# Reading the interface between a minibinder and a putative phage metallopeptidase

The target is a bacterial protein containing a putative phage metallopeptidase domain. Its binding site spans helices, strands and loops, and mixes histidines with basic and hydrophobic side chains.

Target sequence: MINVTDCLFEIVTHICRNVPLFSHIDPNGLLVCYARSRKRSLQGVYAKIHPTAFQGGKKEIEHRGRKFAYPAIQVGSRRILYVMYFYYPRFQNLRFETKLLTIFHELYHISPEFDGDIRRFSGKYFAHGKSQKQFDARLKREIDIYLDRFGKDELLDFLKMDFKQLQAKFGRVMGQTMRMPKAVAVFGPNGH

Starting minibinder, 63 residues: EEVKSSLVGASDDYFFVRINGELKFVERKEPGSDLEQEFEVTLDDGSKFKVIYQDYQIQVERL

Predicted structure:
């Protein structure tokens, strides 16, 4: 049997520790989950990083006199700031290089402040279409550097298999899941 | 003229967008998708805007 979210967490941890672009990321603040990719509306979605804070790292926002926040996510002693979802089986069936680009792309959306917010861009560079191509080109260069150092590491063997190959080698495929975070109304001490 | 906008946040069920200083919650029809989505936002003064979301970014244009 194989736990794919454990394998992915190990790979994500190694990337964060060895790629300077991601040195702001504490892997203990990440929760790696899988999601099933059976809905038609999710065709073409392979992974997602989910924030736990609003713009500027704010834990609450106010709307029409009420405060809203994401519920805190605690796993043992770990405070979770981002949930990474990988859509199965389609993520596993990507080509090796595309799996790495997908992982790097989602990690790049983590704010440099590591505060639960997404990465913010300024100026006119966020015009649609252009910004995505520019991000992927930069990330491909970072991936080349990473693979020059670690391309033969056994850790990456997991990414070189498709879903059928995983099942044939390990039998049962499993991992952890969690419902995607929702902003909820925040009540004071007396609000039952 | 120029529209000031930002994506304040995105949960599974809502986009939280600010347009010309006004915060709006926009219900997502298909949670979890990073693919291009388009929706309309109406401010309290009745002004309308088209919002295009993709990959944690928005573009906004006045209708």
């Amino acid at each position: 049997m194989i736990n794919v979210t454990d394998c992915l967490f190990e790979i994500v941890t190694h990337i964060c520790r060895n790629v300077p672009l991601f040195s702001h990321i504490d892997p203990n603040g990440l929760l790696v989950c899988y999601a099933r990719s059976r809905k038609r509306s999710l065709q073409g979605v392979y992974a997602k990083i989910h924030p736990t804070a609003f713009q500027g790292g704010k834990k609450e926002i106010e709307h029409r006199g009420r405060k809203f926040a994401y519920p805190a996510i605690q796993v043992g002693s770990r405070r979770i700031l981002y949930v990474m979802y990988f859509y199965y089986p389609r993520f596993q069936n990507l080509r090796f290089e595309t799996k790495l680009l997908t992982i790097f792309h989602e990690l790049y959306h983590i704010s440099p402040e590591f505060d639960g917010d997404i990465r913010r861009f300024s100026g006119k560079y966020f015009a649609h279409g252009k910004s995505q191509k520019q991000f992927d080109a930069r990330l491909k260069r970072e991936i080349d550097i990473y693979l020059d150092r670690f391309g033969k590491d056994e850790l990456l063997d997991f990414l070189k298999m498709d879903f059928k190959q995983l099942q044939a080698k390990f039998g049962r495929v499993m991992g952890q899941t969690m419902r995607m975070p929702k902003a909820v109304a925040v009540f004071g001490p007396n609000g039952h | 003229e120029e529209v000031k906008s930002s994506l304040v946040g995105a949960s599974d069920d809502y986009f939280f967008v600010r347009i010309n200083g006004e915060l709006k919650f926009v219900e997502r029809k298909e949670p979890g998708s990073d693919l291009e989505q388009e929706f309309e936002v109406t401010l309290d003064d009745g002004s309308k805007f088209k919002v295009i979301y993709q990959d944690y970014q928005i573009q906004v244009e006045r209708l």

The site includes target H105, E106 and H109 on a helix, a patch around F54, I61 and H63, and a loop carrying K182. All structures and binding effects here come from computation, not measurement. Each variant makes one replacement in the reference, the best design so far, whose contacts can change as replacements are kept.

## 1. L7->V

Binder L7, in the first strand, hydrogen-bonds through its backbone to target R120. How does predicted binding shift, if at all, with L7->V?

Result: It shifts downward. Valine keeps the backbone bond, but packing fades elsewhere, including that of binder D55 against target H105. The shorter, branched side chain may seat the strand differently.

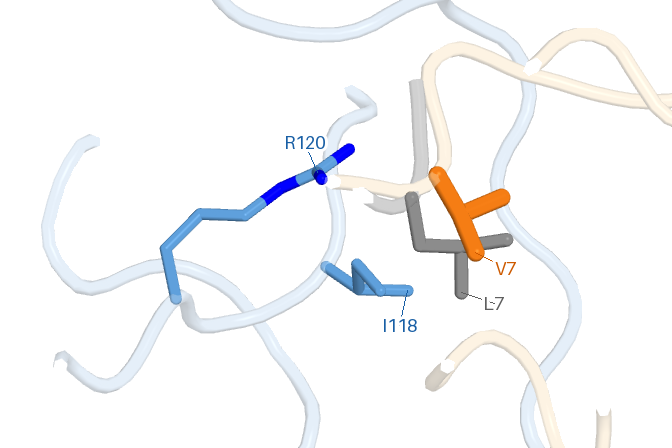
L7->V near target I118 and R120, with the old side chain gray, the new one orange and target residues blue. In every panel, a dashed line is a polar contact in that particular model; the discussion ignores those that don't recur across predictions.

## 2. D55->S

Binder D55, in a loop, hydrogen-bonds to and rests against target H105 and H109, close to the like-charged E106. After D55->S, is the binder predicted to bind more or less avidly?

Result: Less avidly, it seems. Serine makes no lasting contact with the target. It probably lacks the reach and charge to engage the histidines, a loss that outweighs any relief from repulsion by E106.

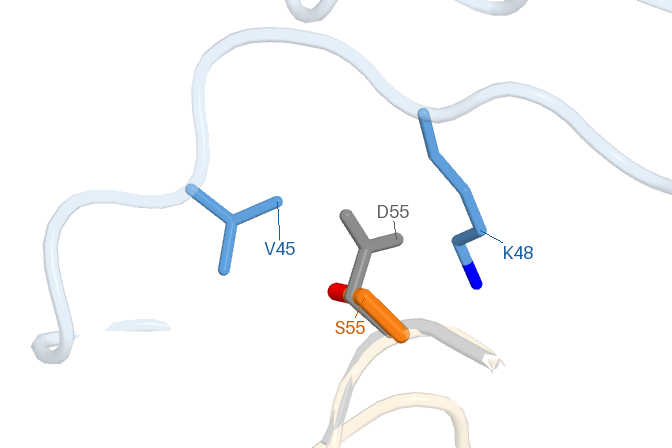
D55->S with target V45 and K48, the old binder superimposed on the new pose.

## 3. Q54->I

Binder Q54, in the fifth strand, only grazes target Q132. Does Q54->I make this a weaker binder in the model?

Result: No, predicted binding is about unchanged. Isoleucine also just brushes Q132, so the added hydrophobic surface apparently finds little to cover. Binder Y56 gains a hydrogen bond to target E106, without evident benefit.

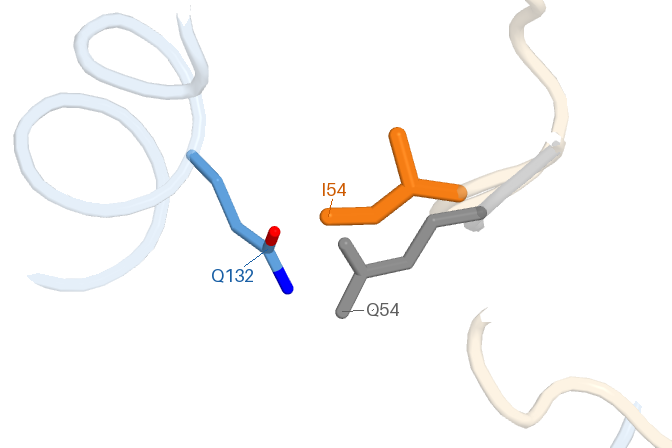
Q54->I beside target Q132.

## 4. S6->T

Binder S6, in the first strand, hydrogen-bonds to target Q55. Would S6->T be a step backward for predicted binding?

Result: No, more like standing still. Threonine loses the bond and sits only loosely by target Q55 and R120, suggesting that this bond contributes little.

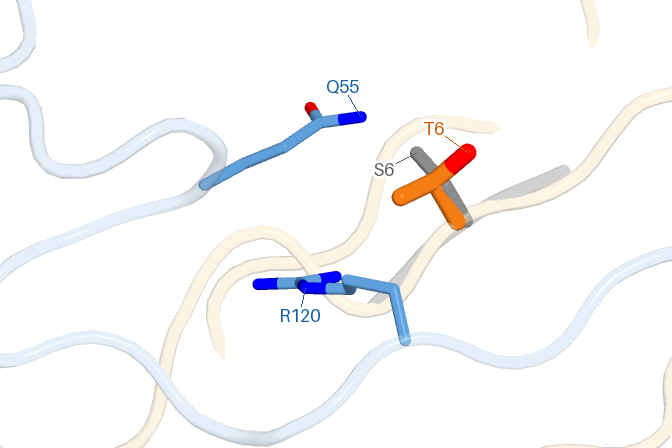
S6->T near target Q55 and R120.

## 5. G32->H

Binder G32, in a loop, lightly touches target L42, K48, Y87 and M180. Does G32->H give better predicted affinity than the reference has?

Result: No, about equal affinity. Histidine finds no consistent partner on the target. The loop seems to accommodate the ring without putting it to use.

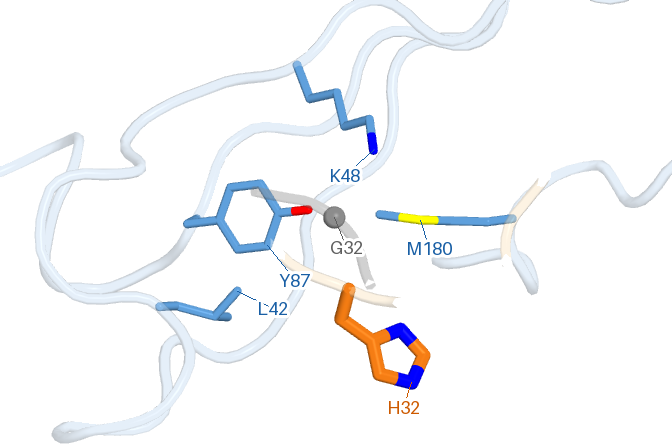
G32->H with target L42, K48, Y87 and M180.

## 6. L23->I

Binder L23, in the third strand, skims target I61, E62 and H63. Which way, if any, does L23->I move predicted binding?

Result: Upward, and this variant becomes the reference. I23 forms a backbone hydrogen bond to H63. Elsewhere, binder D13 gains a salt bridge with target K182, and binder Y14 settles against the same lysine. Isoleucine branches close to the backbone and favors strands, which may hold this segment in a better bonding position.

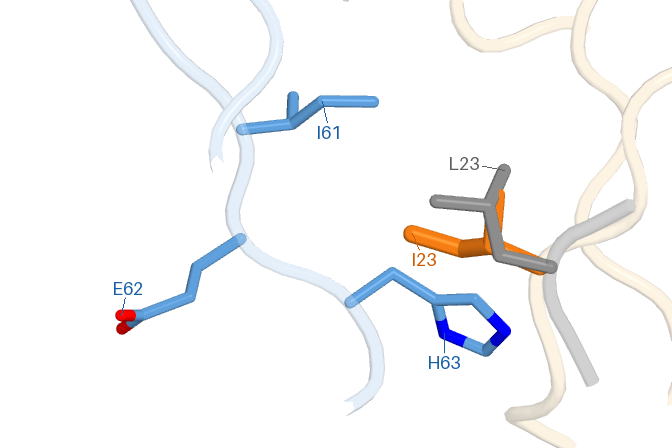
L23->I alongside target I61, E62 and H63.

## 7. Q57->Y

In the new reference, binder Q57 in the sixth strand makes only glancing contact with target F121, Y125, S131 and F135. With Q57->Y, is modelled binding more or less avid?

Result: Less avid. Tyrosine hydrogen-bonds to target H109 and the R119 backbone, and nestles against H109, I118, F121 and Y125. However, the binder shifts, and its D13 loses the salt bridge to target K182. Fitting the ring here probably costs more elsewhere than it earns locally.

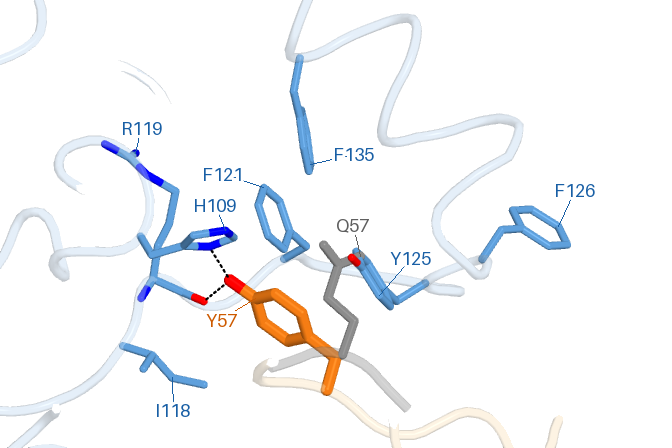
Q57->Y among target H109, I118, R119, F121 and Y125.

## 8. D55->N

Binder D55 still hydrogen-bonds to target H105 and H109. Asparagine has nearly the same shape but no charge. Is D55->N expected to weaken binding?

Result: Yes, predicted binding is far weaker. The pose changes, and N55 leaves the histidines, merely brushing target L42 and K48. Since similar size does not preserve the interaction, the carboxylate itself probably matters.

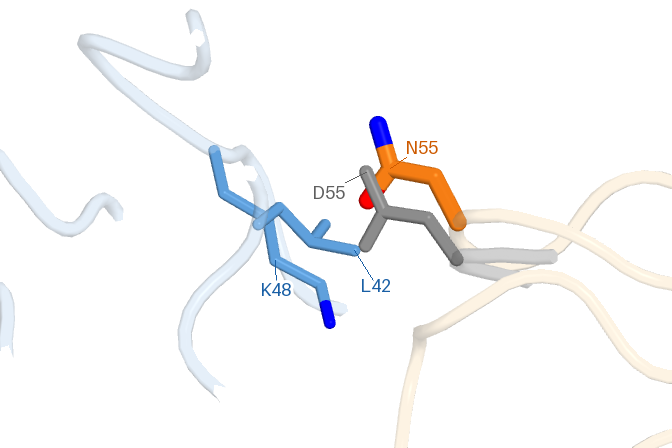
D55->N with target L42 and K48, the old binder overlaid on the new pose.

## 9. D55->Y

D55->Y offers the same target histidines, H105 and H109, an aromatic ring and a hydroxyl in place of the binder's carboxylate. Would that be a step backward?

Result: Yes, predicted binding worsens greatly. The binder moves, and tyrosine makes only faint contact with target H109 and Q132. Small, similar-sized and large neutral side chains have all lost the histidine bonds, which points to a need for aspartate's charge and geometry.

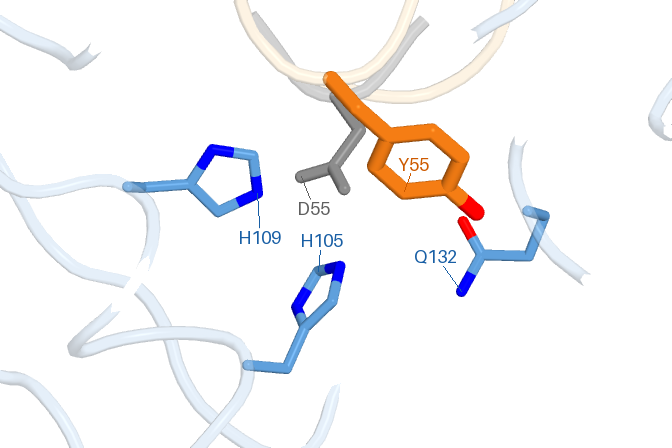
D55->Y near target H105, H109 and Q132.

## 10. E30->T

Binder E30, in a loop, has only marginal contact with target S41 in this reference. Does E30->T improve on the reference's predicted affinity?

Result: No, predicted affinity is much poorer. Threonine touches S41 just as lightly, so local contacts do not explain the drop. Farther away, binder Y14 loses its hold on target K182 and A183, hinting that a change in this loop spreads across the interface.

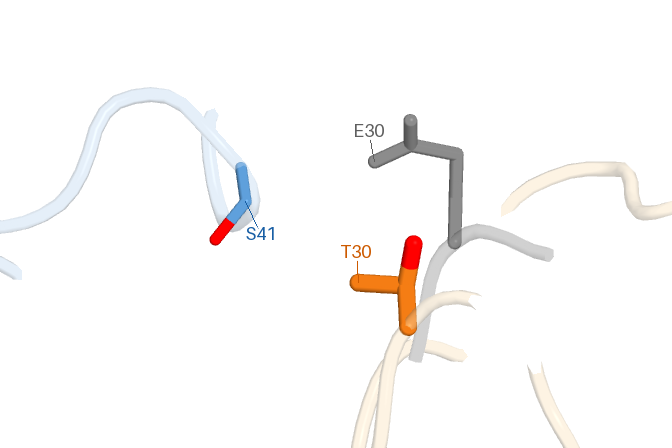
E30->T beside target S41.

## 11. D12->I

Binder D12, in a loop, hydrogen-bonds to target Y87 and lies against M180. How does computed binding respond to D12->I?

Result: It hardly shifts. Isoleucine gives up the hydrogen bond but fits against target K48, H50 and M180. The extra packing plausibly compensates for the lost polar contact.

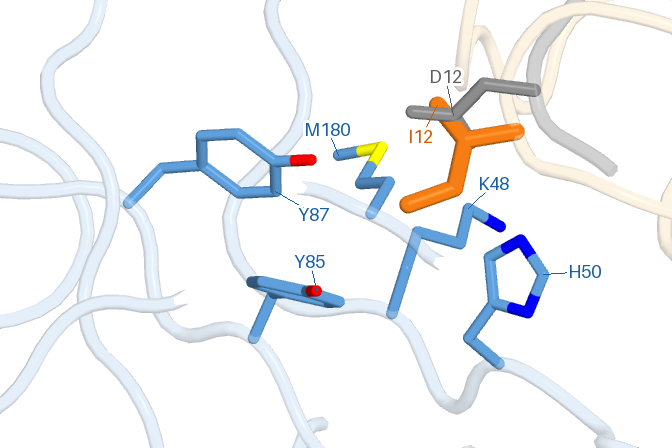
D12->I among target K48, H50, Y87 and M180.

## 12. Y56->R

Binder Y56, in a loop, hydrogen-bonds to the backbone of target I49 and packs against I49, P51, H109 and I118. After Y56->R, does the model show more or less avid binding?

Result: Less avid binding is predicted. Arginine keeps the hydrogen bond and much of the packing, but loses P51 and brings its positive charge near target K48. A flexible, charged chain probably fills this largely hydrophobic space less well than a ring.

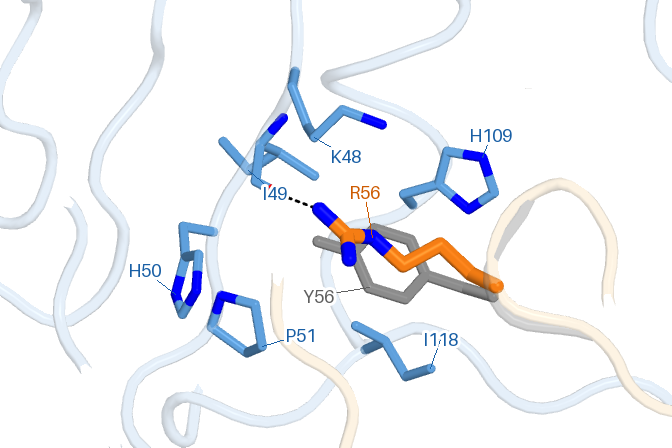
Y56->R among target K48, I49, P51, H109 and I118.

## 13. Y56->Q

Y56->Q puts a neutral amide where the binder's tyrosine meets target I49, P51, H109 and I118. Does it make a weaker binder by prediction?

Result: Yes, a weaker one. Glutamine still bonds to the I49 backbone and touches H109 and I118, but packing on I49 and P51 disappears. Charge alone is therefore unlikely to explain the arginine result, and the missing ring is the likelier common cause.

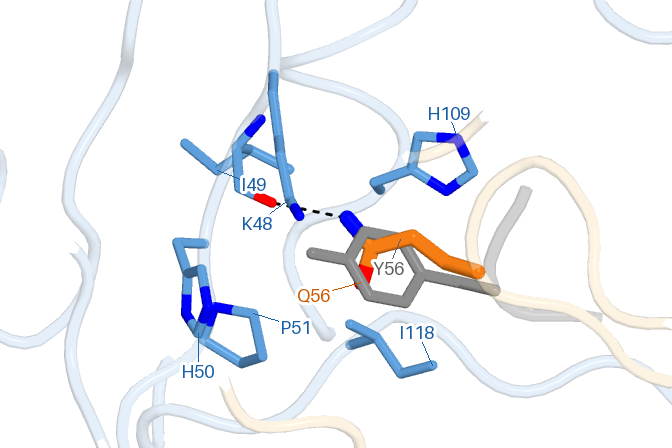
Y56->Q with target I49, P51, H109 and I118.

## 14. F25->Q

Binder F25, in the third strand, lies against target I61, H63 and F68 in the starting design, but has no stable target contact in the current reference. Would F25->Q set predicted binding back?

Result: No, it is a step forward, and the variant becomes the reference, keeping I23. Glutamine packs against H63, although binder S11 and Y14 lose some packing. A flexible polar side chain may suit this edge better than an unused hydrophobic ring.

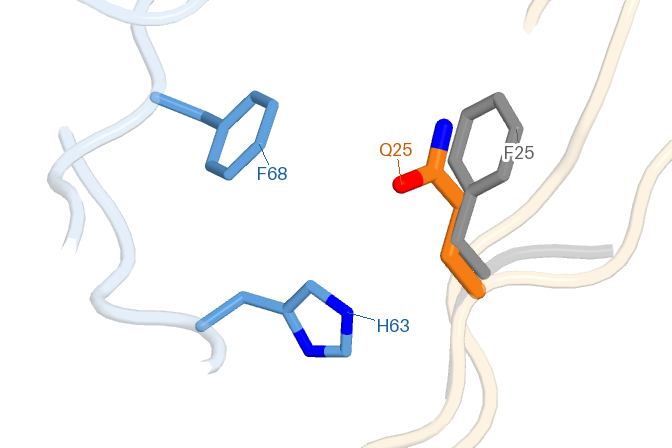
F25->Q near target H63 and F68.

## 15. L7->D

Binder L7 retains its backbone hydrogen bond to target R120. L7->D places a negative charge near that arginine. Is the predicted affinity better than the reference's?

Result: No, far poorer. The model finds no reliable bound arrangement, so there are no new contacts to interpret. Aspartate is a poor strand former, and together with the valine result this suggests that leucine helps shape or position the strand.

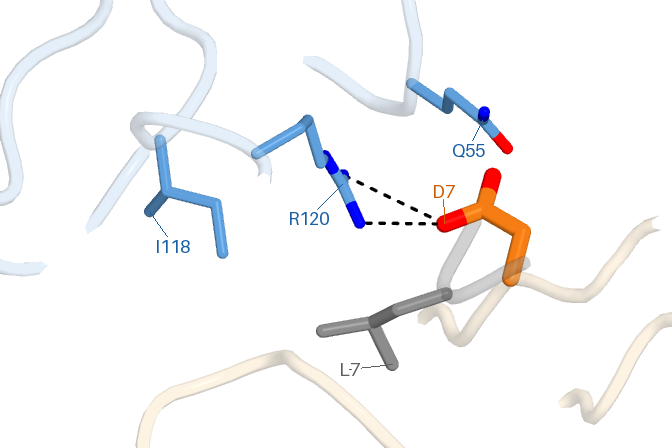
L7->D with target Q55, I118 and R120.

## 16. P31->D

Binder P31, in a loop, makes a backbone hydrogen bond to target S41. What happens to predicted binding with P31->D?

Result: It shifts downward. The bond is gone, and aspartate only grazes target L42. Proline's rigidity probably holds the backbone where S41 can reach it.

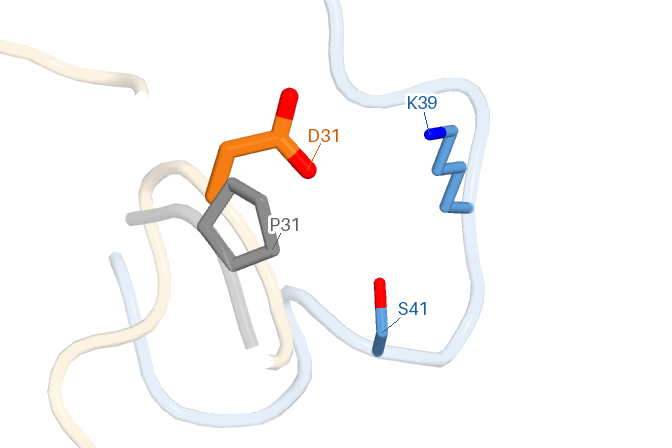
P31->D near target K39 and S41.

## 17. Y56->R

The reference now carries Q25, and its Y56 bonds to the target I49 backbone while resting on P51, H109 and I118. In this setting, is predicted binding more or less avid after Y56->R?

Result: Much less avid. Arginine again keeps the hydrogen bond, H109 and I118, while trading P51 for contact with target K48. The repeated loss of P51 supports a role for the ring, though the contacts do not explain why the penalty is larger here.

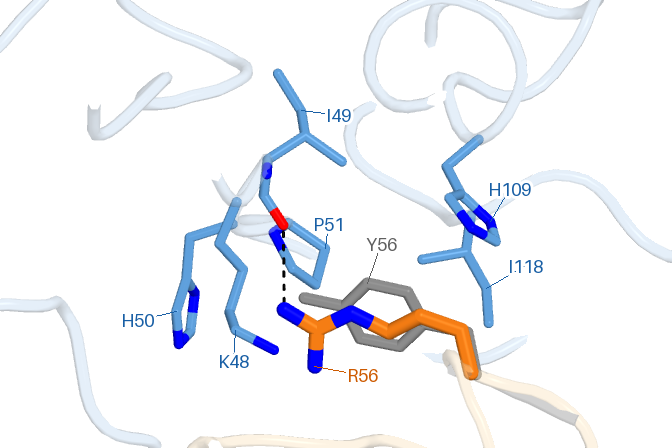
Y56->R in the Q25-containing binder, with target K48, I49, P51, H109 and I118.

## 18. S11->H

Binder S11, in the first strand, sits at the fringe of target H50 and P181. Does S11->H weaken predicted binding?

Result: No, it strengthens it, and this variant becomes the reference. Histidine packs against target K182, and binder Y14 returns to that lysine, while binder A10 loses its backbone bond to target Y70. The rings probably gain by covering the lysine's long hydrocarbon stem.

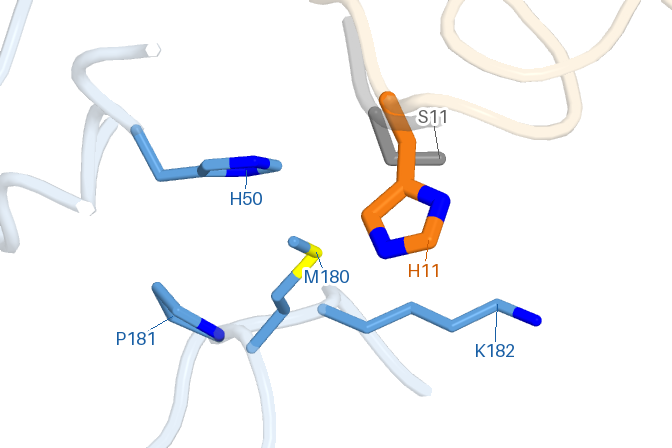
S11->H among target H50, M180, P181 and K182.

## What this target wants from a binder

The best design carries S11->H/L23->I/F25->Q. It is predicted to bind far better than the starting design, with a confidently modelled interface.

Final sequence: EEVKSSLVGAHDDYFFVRINGEIKQVERKEPGSDLEQEFEVTLDDGSKFKVIYQDYQIQVERL

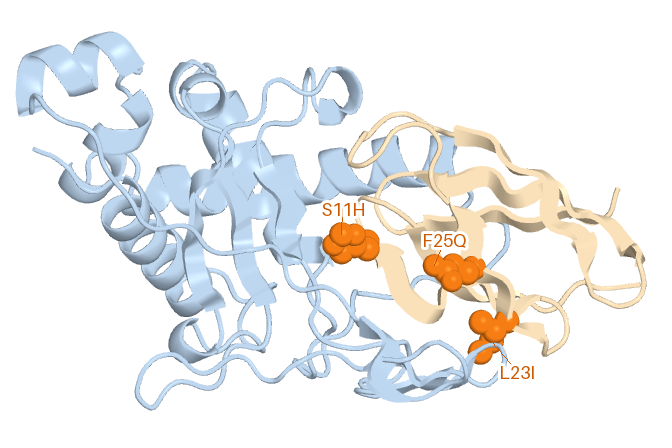
The whole final complex, with the target pale blue, the binder pale orange and side chains that differ from the start as orange spheres.

The predictions favor aspartate at binder position 55, bonding to target H105 and H109, and tyrosine at 56, reaching the target I49 backbone while covering P51, H109 and I118. They also favor keeping binder L7 and P31, whose backbones bond to target R120 and S41, and binder E30, whose role is unclear.

Along the binder's third strand, the predictions prefer strand-forming isoleucine at 23, against target H63, and polar glutamine at 25, although Q25 has no firm target contact in the final model. Target K182 is met by the rings of binder H11 and Y14 and a salt bridge from binder D13. Binder V8 and F16 cover target F54 and I61, but their importance is untested.

Binder positions 6, 12, 32 and 54 tolerate the replacements tried, without predicted gain. The predictions argue against neutralizing binder D55, removing the ring at 56, putting valine or aspartate at 7, disturbing the loop at 30 and 31, or adding bulk at 57, where new local contacts come with a shifted pose.